User: How can a small binder grip a largely helical surface where proline and leucine sit among histidines, hydroxyl groups and a glutamate? The target is a glycoside-hydrolase family GH114 TIM-barrel domain-containing protein.

Target sequence: MSAPTEPPAPQLAVYYGPATAPALATLAAFPRVVVQAPLYTPEQLAALRGGSTHVLAYLSVGEDHPLGDWECRPGSAAYHQQPNAAWPSVVVDAAHPLWHSTLLTRAEQALEHTDGLLLDTLESADPAATLALLRHLRAVFPQAALWANRGFTLWPALPELLRSAPDSGVLFEAFSTHHTPYALHDVAGLAYTAAWLTEVRRSGLAVHALDYADRPELAAAARARAAALNLPTFVSDRALSRPGGWPALEEL

Starting minibinder: MIYKDASKDKLYEWAEDMAEEYPEFEEAQEFLDWVDNDDPTEEEAREALDELVYDHRRWRLRR

Predicted starting complex, target first:
Amino acid sequence: MSAPTEPPAPQLAVYYGPATAPALATLAAFPRVVVQAPLYTPEQLAALRGGSTHVLAYLSVGEDHPLGDWECRPGSAAYHQQPNAAWPSVVVDAAHPLWHSTLLTRAEQALEHTDGLLLDTLESADPAATLALLRHLRAVFPQAALWANRGFTLWPALPELLRSAPDSGVLFEAFSTHHTPYALHDVAGLAYTAAWLTEVRRSGLAVHALDYADRPELAAAARARAAALNLPTFVSDRALSRPGGWPALEEL
Amino acid sequence: MIYKDASKDKLYEWAEDMAEEYPEFEEAQEFLDWVDNDDPTEEEAREALDELVYDHRRWRLRR
Repeated sequence: MSAPTEPPAPQLAVYYGPATAPALATLAAFPRVVVQAPLYTPEQLAALRGGSTHVLAYLSVGEDHPLGDWECRPGSAAYHQQPNAAWPSVVVDAAHPLWHSTLLTRAEQALEHTDGLLLDTLESADPAATLALLRHLRAVFPQAALWANRGFTLWPALPELLRSAPDSGVLFEAFSTHHTPYALHDVAGLAYTAAWLTEVRRSGLAVHALDYADRPELAAAARARAAALNLPTFVSDRALSRPGGWPALEEL
Repeated sequence: MIYKDASKDKLYEWAEDMAEEYPEFEEAQEFLDWVDNDDPTEEEAREALDELVYDHRRWRLRR
């Protein structure tokens, strides 16, 4: 297997922790970041954007949960389909008008001070209902950048929806590694992600990987595989608690 | 139109959920009363529910 001598620098960070001063300083070095917008003040988000960083707010589309301090009470709403007391999230009825209203309210609040959204949990709910919900979202926010965390069950309709505004793309989560347990995908898993990378690139969308590691060797393996495919990747812990991800091996 | 394929019964059921969860949002009960009293077509009900979702979002944002 032949890999380039130096992996592409990550162009996107994913950080779901609190908006501390050191975190903000680290995030400001990236051209694009994904954050939990409710954890930030408007001034903090403006400071990132003023420094030429595009800010995407996380939005869970097919599942409901209190992550990012959204109003959510799992099991309490008519659109919750399968509440599980052991899980912080619940798959939703994506067609339900209260979920449309809830999601669009959250999107409007998130977009007030950000450039766009990272759309997560796209493969959790019914695909046709999810597509209709995303078309509704795009109709209300025609200029927002939309990044999809995978969303392959929504192909081929999803790329057309994403491309309707500039600066949209795909975050390819778990491109080379998974985290339960932390390891490289097996041969079939690696083939699967390579095949879908080809399909995403055929659509003309920007694509960036997100991978998980708990040790330097796994992070290096994720970066090496992504580099061999000319794909930038952000490598971090499962909790996405590291604003710069795992440190690169390059030093001063 | 968001609800192109939903039956009038399904639209009504959804509006009942809206009225139950948000009793202060009177437009949901008005939709239910309108359907009960006027027996609109499915297309009319779909269009009204589309507007109900838009109104509910705006109402939530202005509370």

Advisor: It has to cover the nonpolar groups while leaving the polar ones a partner or access to water. The structures here are computed, and binding effects are scored by a model rather than measured. Each trial changes the template, the best design so far.

User: What does I2L/W14L/R60K do to the starting binder?

Advisor: Predicted binding is much weaker. Originally, I2 touches target H136, W14 covers target A95, H96 and P97, and R60 hydrogen-bonds to target T102. The variant has no reliable placement. Losing the broad indole ring may matter, but the three changes are not separated.

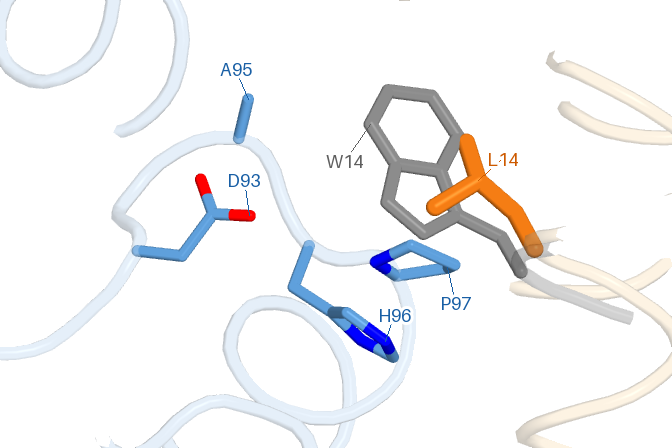
W14L near target D93, A95, H96 and P97, with the old side chain gray, the new one orange and target residues blue. Only one of the repeated predictions is pictured each time, with dashes for its possible hydrogen bonds; only those that persist from model to model count as bonds in the text.

User: And I2V alone?

Advisor: It is inferior by the score. Valine shortens the loop side chain that meets target H136, which might loosen that contact, though the complex is too uncertain to tell.

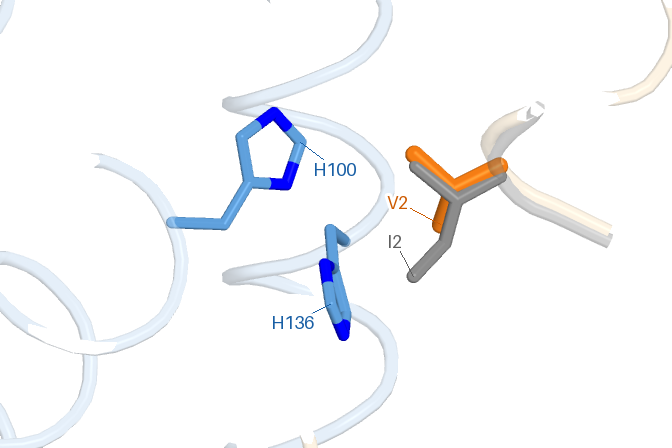
I2V beside target H100 and H136.

User: What about D17G/R57L/R58Y?

Advisor: Predicted affinity is far lower. The changes remove the groups behind D17's hydrogen bond to target H96 and R57's salt bridge to target E108; binder R58 has no stable contact to lose. Glycine may also destabilize the binder's first helix. No dependable binding geometry emerges.

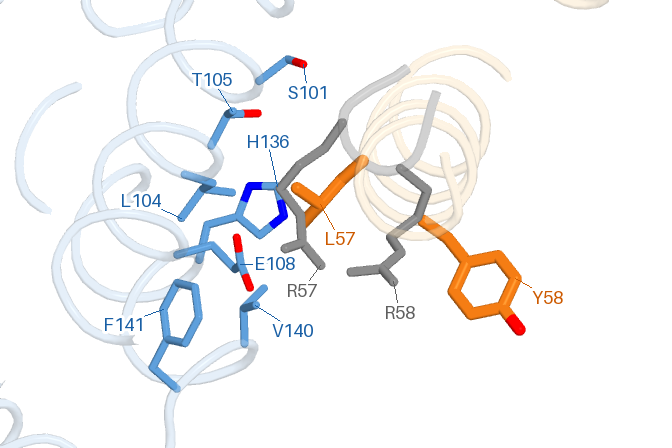
R57L and R58Y with target S101, L104, T105 and E108.

User: How does I2K/L49Y fare?

Advisor: It is predicted to impair binding greatly, leaving the binder's position unclear. A charge replaces the hydrocarbon beside target H136, and a bulky ring replaces a leucine that only grazes target P97. Either could be responsible.

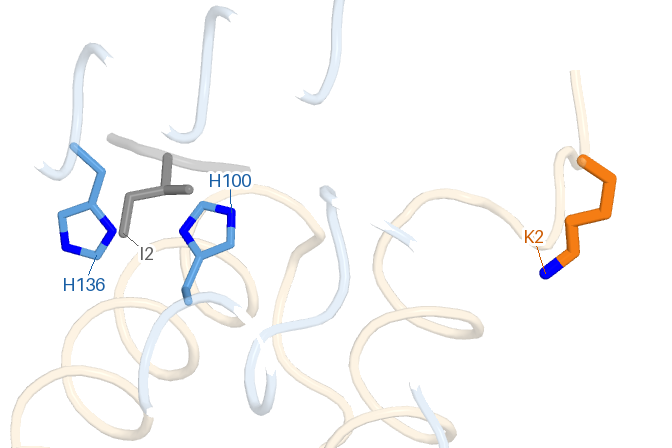
I2K, overlaid on the template's pose, near target H100 and H136.

User: What happens with V53Y?

Advisor: This trial is far inferior by the score. V53, on the binder's third helix, rests against target P97. Tyrosine's contacts cannot be assigned, but its ring is probably too large for that space.

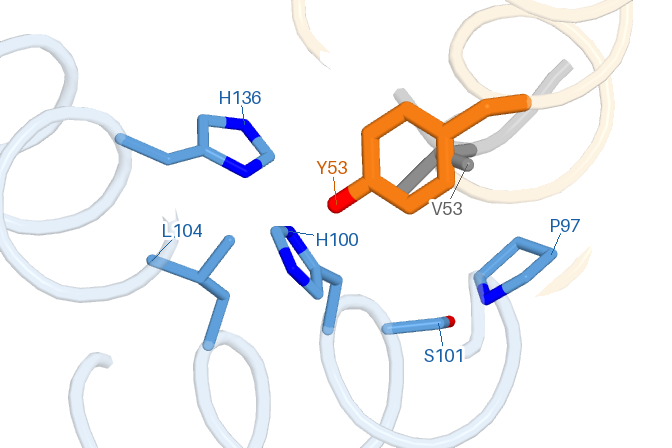
V53Y among target P97, H100, S101, L104 and H136.

User: And W14K?

Advisor: Predicted binding is much weaker, with no convincing arrangement of the complex. A flexible, charged lysine presumably cannot replace the flat surface that tryptophan lays over target A95, H96 and P97.

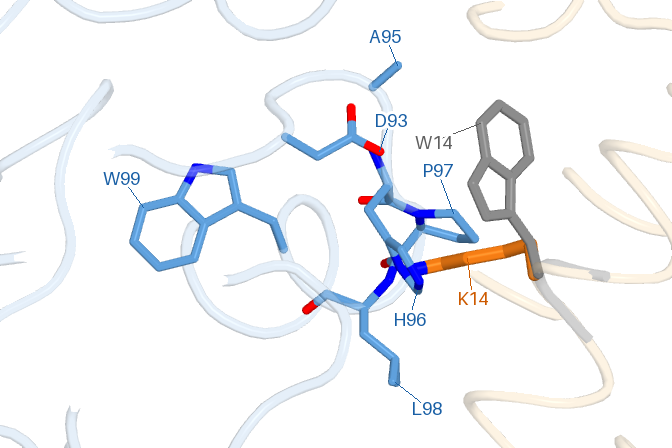
W14K, overlaid on the template's pose, near target A95, H96 and P97.

User: What does W14F/R60Y/L61R give?

Advisor: Much lower predicted affinity. The ring over target P97 shrinks, the arginine bonding to target T102 goes, and a charge replaces the leucine against target T105 and E108. The new contacts are uncertain, and the loss cannot be pinned on phenylalanine alone.

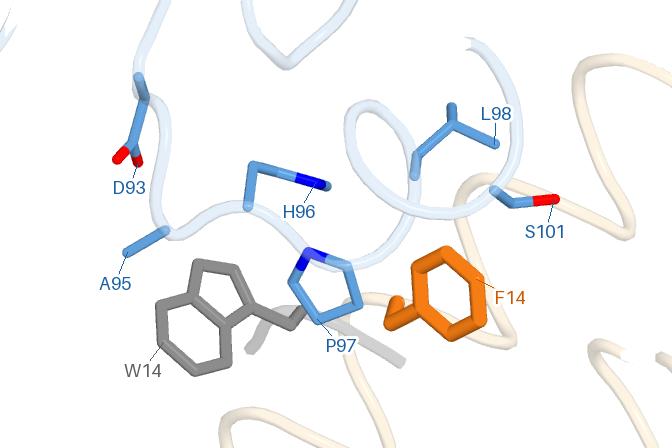
W14F facing target A95, H96 and P97.

User: How about E21K/R57K?

Advisor: The pair is predicted to impair binding. In the template, E21 lies against target L98, while R57 touches target L104 and pairs with E108. Lysine reverses the first charge and preserves the second, but the model cannot confidently place this binder.

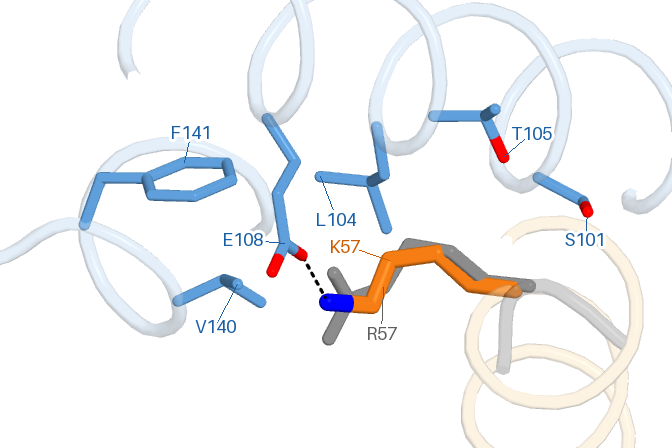
R57K near target L104, T105 and E108.

User: What does R60E do?

Advisor: Predicted affinity is essentially unchanged. The hydrogen bond to target T102 disappears, and glutamate finds no lasting partner. Meanwhile, binder L49 settles against target P97, H56 meets target L98, and R57 gains a backbone hydrogen bond with target S101, perhaps compensating. The starting design remains the template.

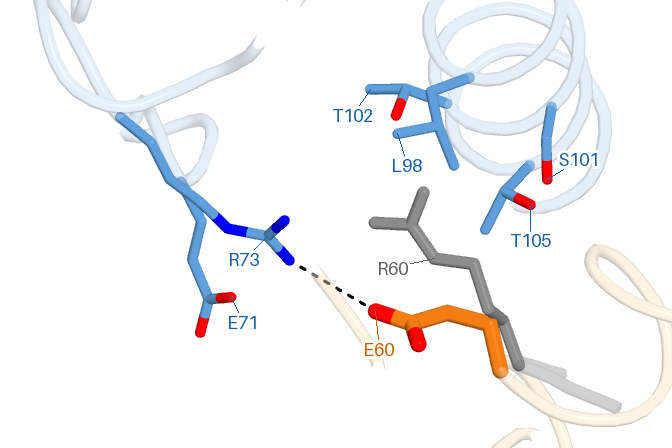
R60E with target L98, S101, T102 and T105.

User: And E21K by itself?

Advisor: Predicted binding is weaker, so this change is harmful even without R57K. The original contact with target L98 does not explain a charge preference, and the variant offers no trustworthy geometry.

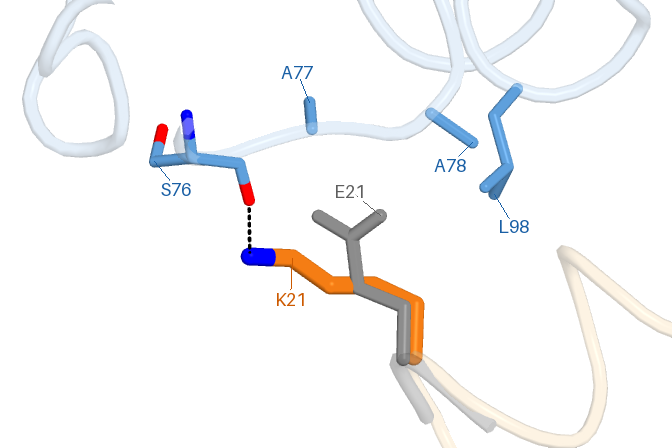
E21K beside target S76, A77, A78 and L98.

User: What comes of Y3Q/L49Y/R58P?

Advisor: It is far inferior by the score, without a settled binding mode. Y3 normally touches target P97 and hydrogen-bonds to the backbone of target A95. Losing that ring, enlarging binder position 49 or putting proline into the third helix could each contribute.

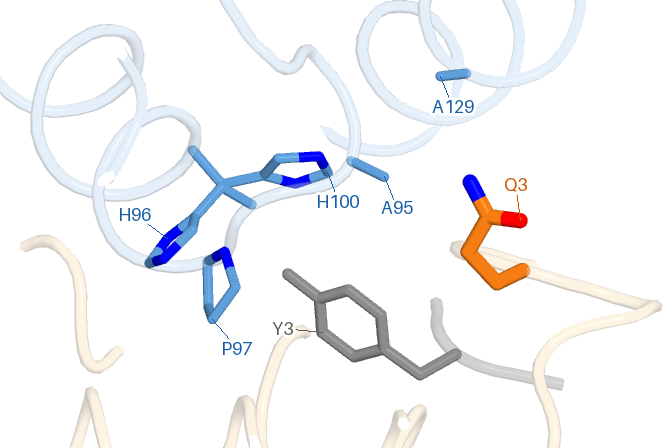
Y3Q near target A95, H96, P97 and H100.

User: What about Y3F/R63Q?

Advisor: Predicted binding is much stronger, and this becomes the template. F3 gives up the hydrogen bond to target A95 but contacts both P97 and H100. Binder E21 gains contact with target A77, and L49 with target P97, while M18 loses P97. Binder position 63 has no persistent contact before or after, so a better-seated ring is the likelier explanation, although neither change is tested alone.

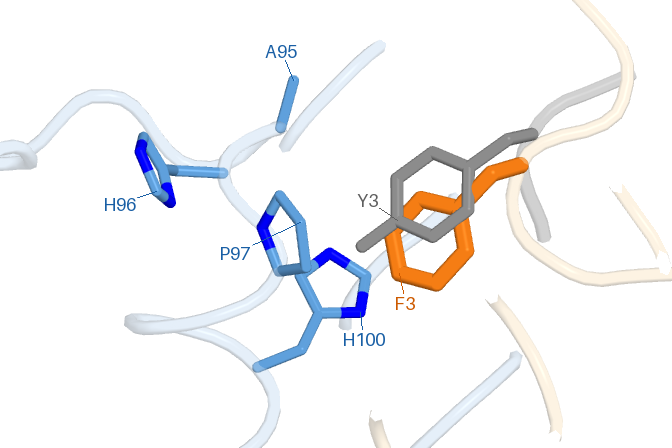
Y3F with target A95, H96, P97 and H100.

User: And L49M?

Advisor: It is predicted to improve binding and is carried forward. Both side chains touch target P97, so the contacts alone do not explain the gain. Unbranched methionine may adapt more closely to the proline ring.

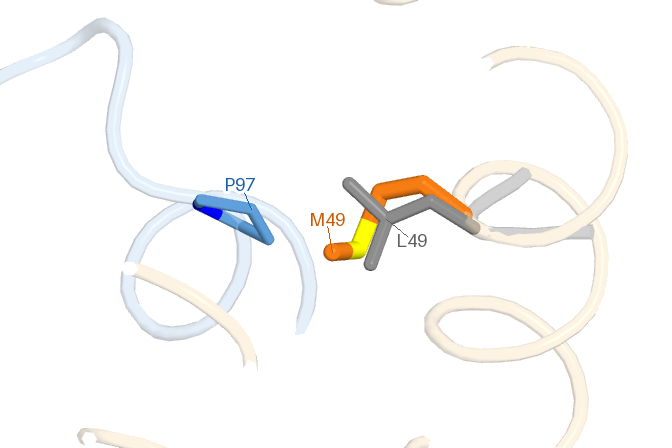
L49M beside target P97.

User: How does D17E/E21Q/M49E compare?

Advisor: Predicted affinity is far lower. E17 keeps its contact with target A78 and hydrogen bond to H96, but loses the packing against that histidine. Q21 preserves glutamate's contacts, and E49 still meets target P97. Elsewhere, binder V53 gains target H100, while R58 loses a salt bridge that it makes to target E108 in this template. Pressing a carboxylate against nonpolar proline is one plausible cost.

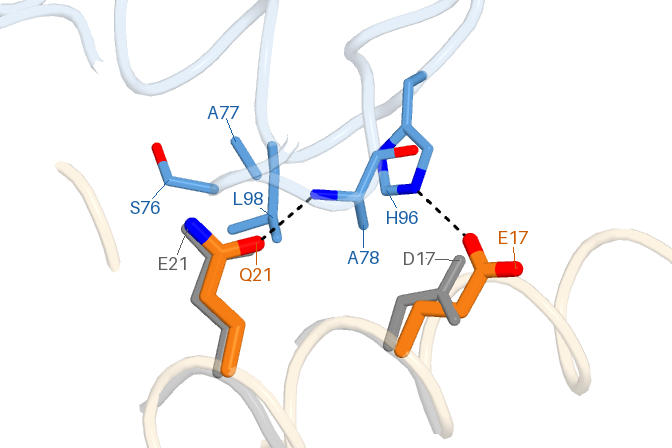
E21Q and D17E near target A77, A78, H96 and L98.

User: What happens with M18K/R60L?

Advisor: It is predicted to impair binding severely, and the docking becomes uncertain. Lysine puts charge where M18 meets target L98, and leucine cannot make R60's hydrogen bond to target T102. Since R60E loses that bond harmlessly in an earlier template, M18K is the stronger suspect.

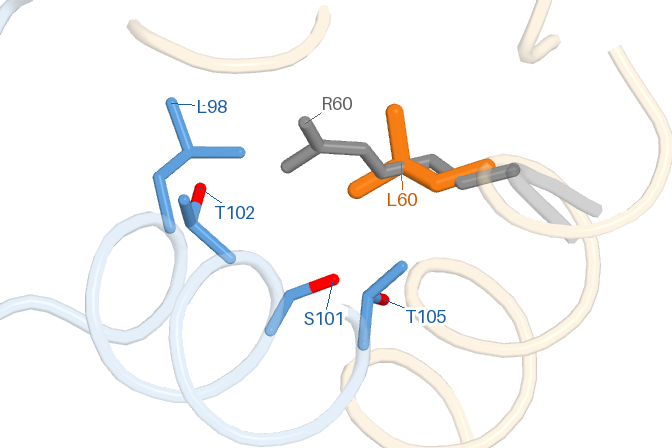
R60L, overlaid on the template's pose, near target L98, S101, T102 and T105.

User: And I2V/H56N/R57M?

Advisor: It is superior by the score and becomes the template. V2 still touches target H136, N56 keeps the hydrogen bond to target S101, and M57 still lies along target L104 and T105. Both salt bridges to target E108, from R57 and R58, vanish, as does E21's contact with target A77. However, M18 regains target P97, and V53 reaches target H100 and H136. Broader packing may outweigh the lost charge pairs. I2V alone is inferior in the starting design, so either its effect depends on context or its companions offset it.

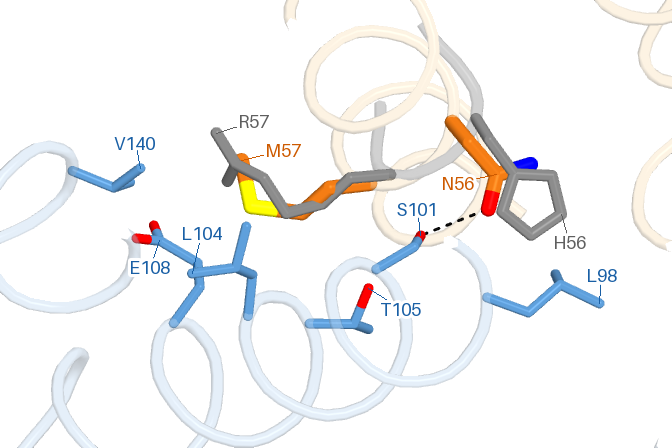
R57M and H56N with target S101, L104, T105 and E108.

User: Which design is best overall?

Advisor: The one carrying I2V/Y3F/L49M/H56N/R57M/R63Q, which has a confidently modelled interface and much stronger predicted binding than the start.

Final sequence: MVFKDASKDKLYEWAEDMAEEYPEFEEAQEFLDWVDNDDPTEEEAREAMDELVYDNMRWRLRQ

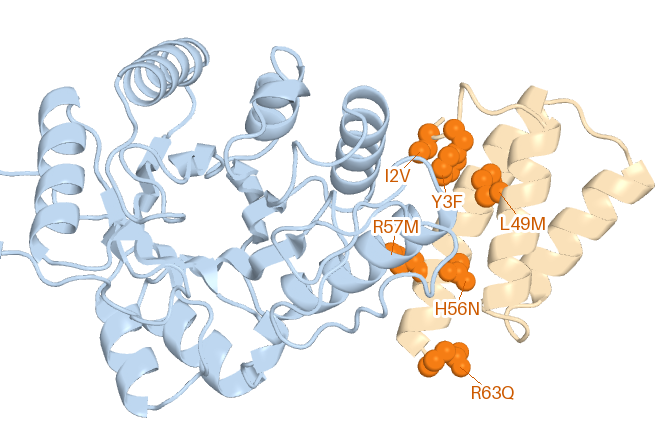
The final complex, with the target pale blue, the binder pale orange and side chains that differ from the start as orange spheres.

User: What does this target want from a binder?

Advisor: The predictions favor nonpolar cover around target P97 and L98: aromatic rings at binder positions 3 and 14, flexible methionines at 18 and 49, and a compact valine at 53. Binder M57 and L61 extend that cover along the target helix around T105, while a small aliphatic residue at position 2 meets target H136. Polar D17 and N56 supply hydrogen bonds to target H96 and S101, whereas the bond to target T102 and the salt bridges to E108 appear dispensable.

The predictions argue against lysine at binder position 14 or 21 and a bulky ring at 53. Less certainly, because those changes come in combinations, they disfavor charge at 2, 18 or 49, tyrosine at 49, and glycine or proline within the contacting helices.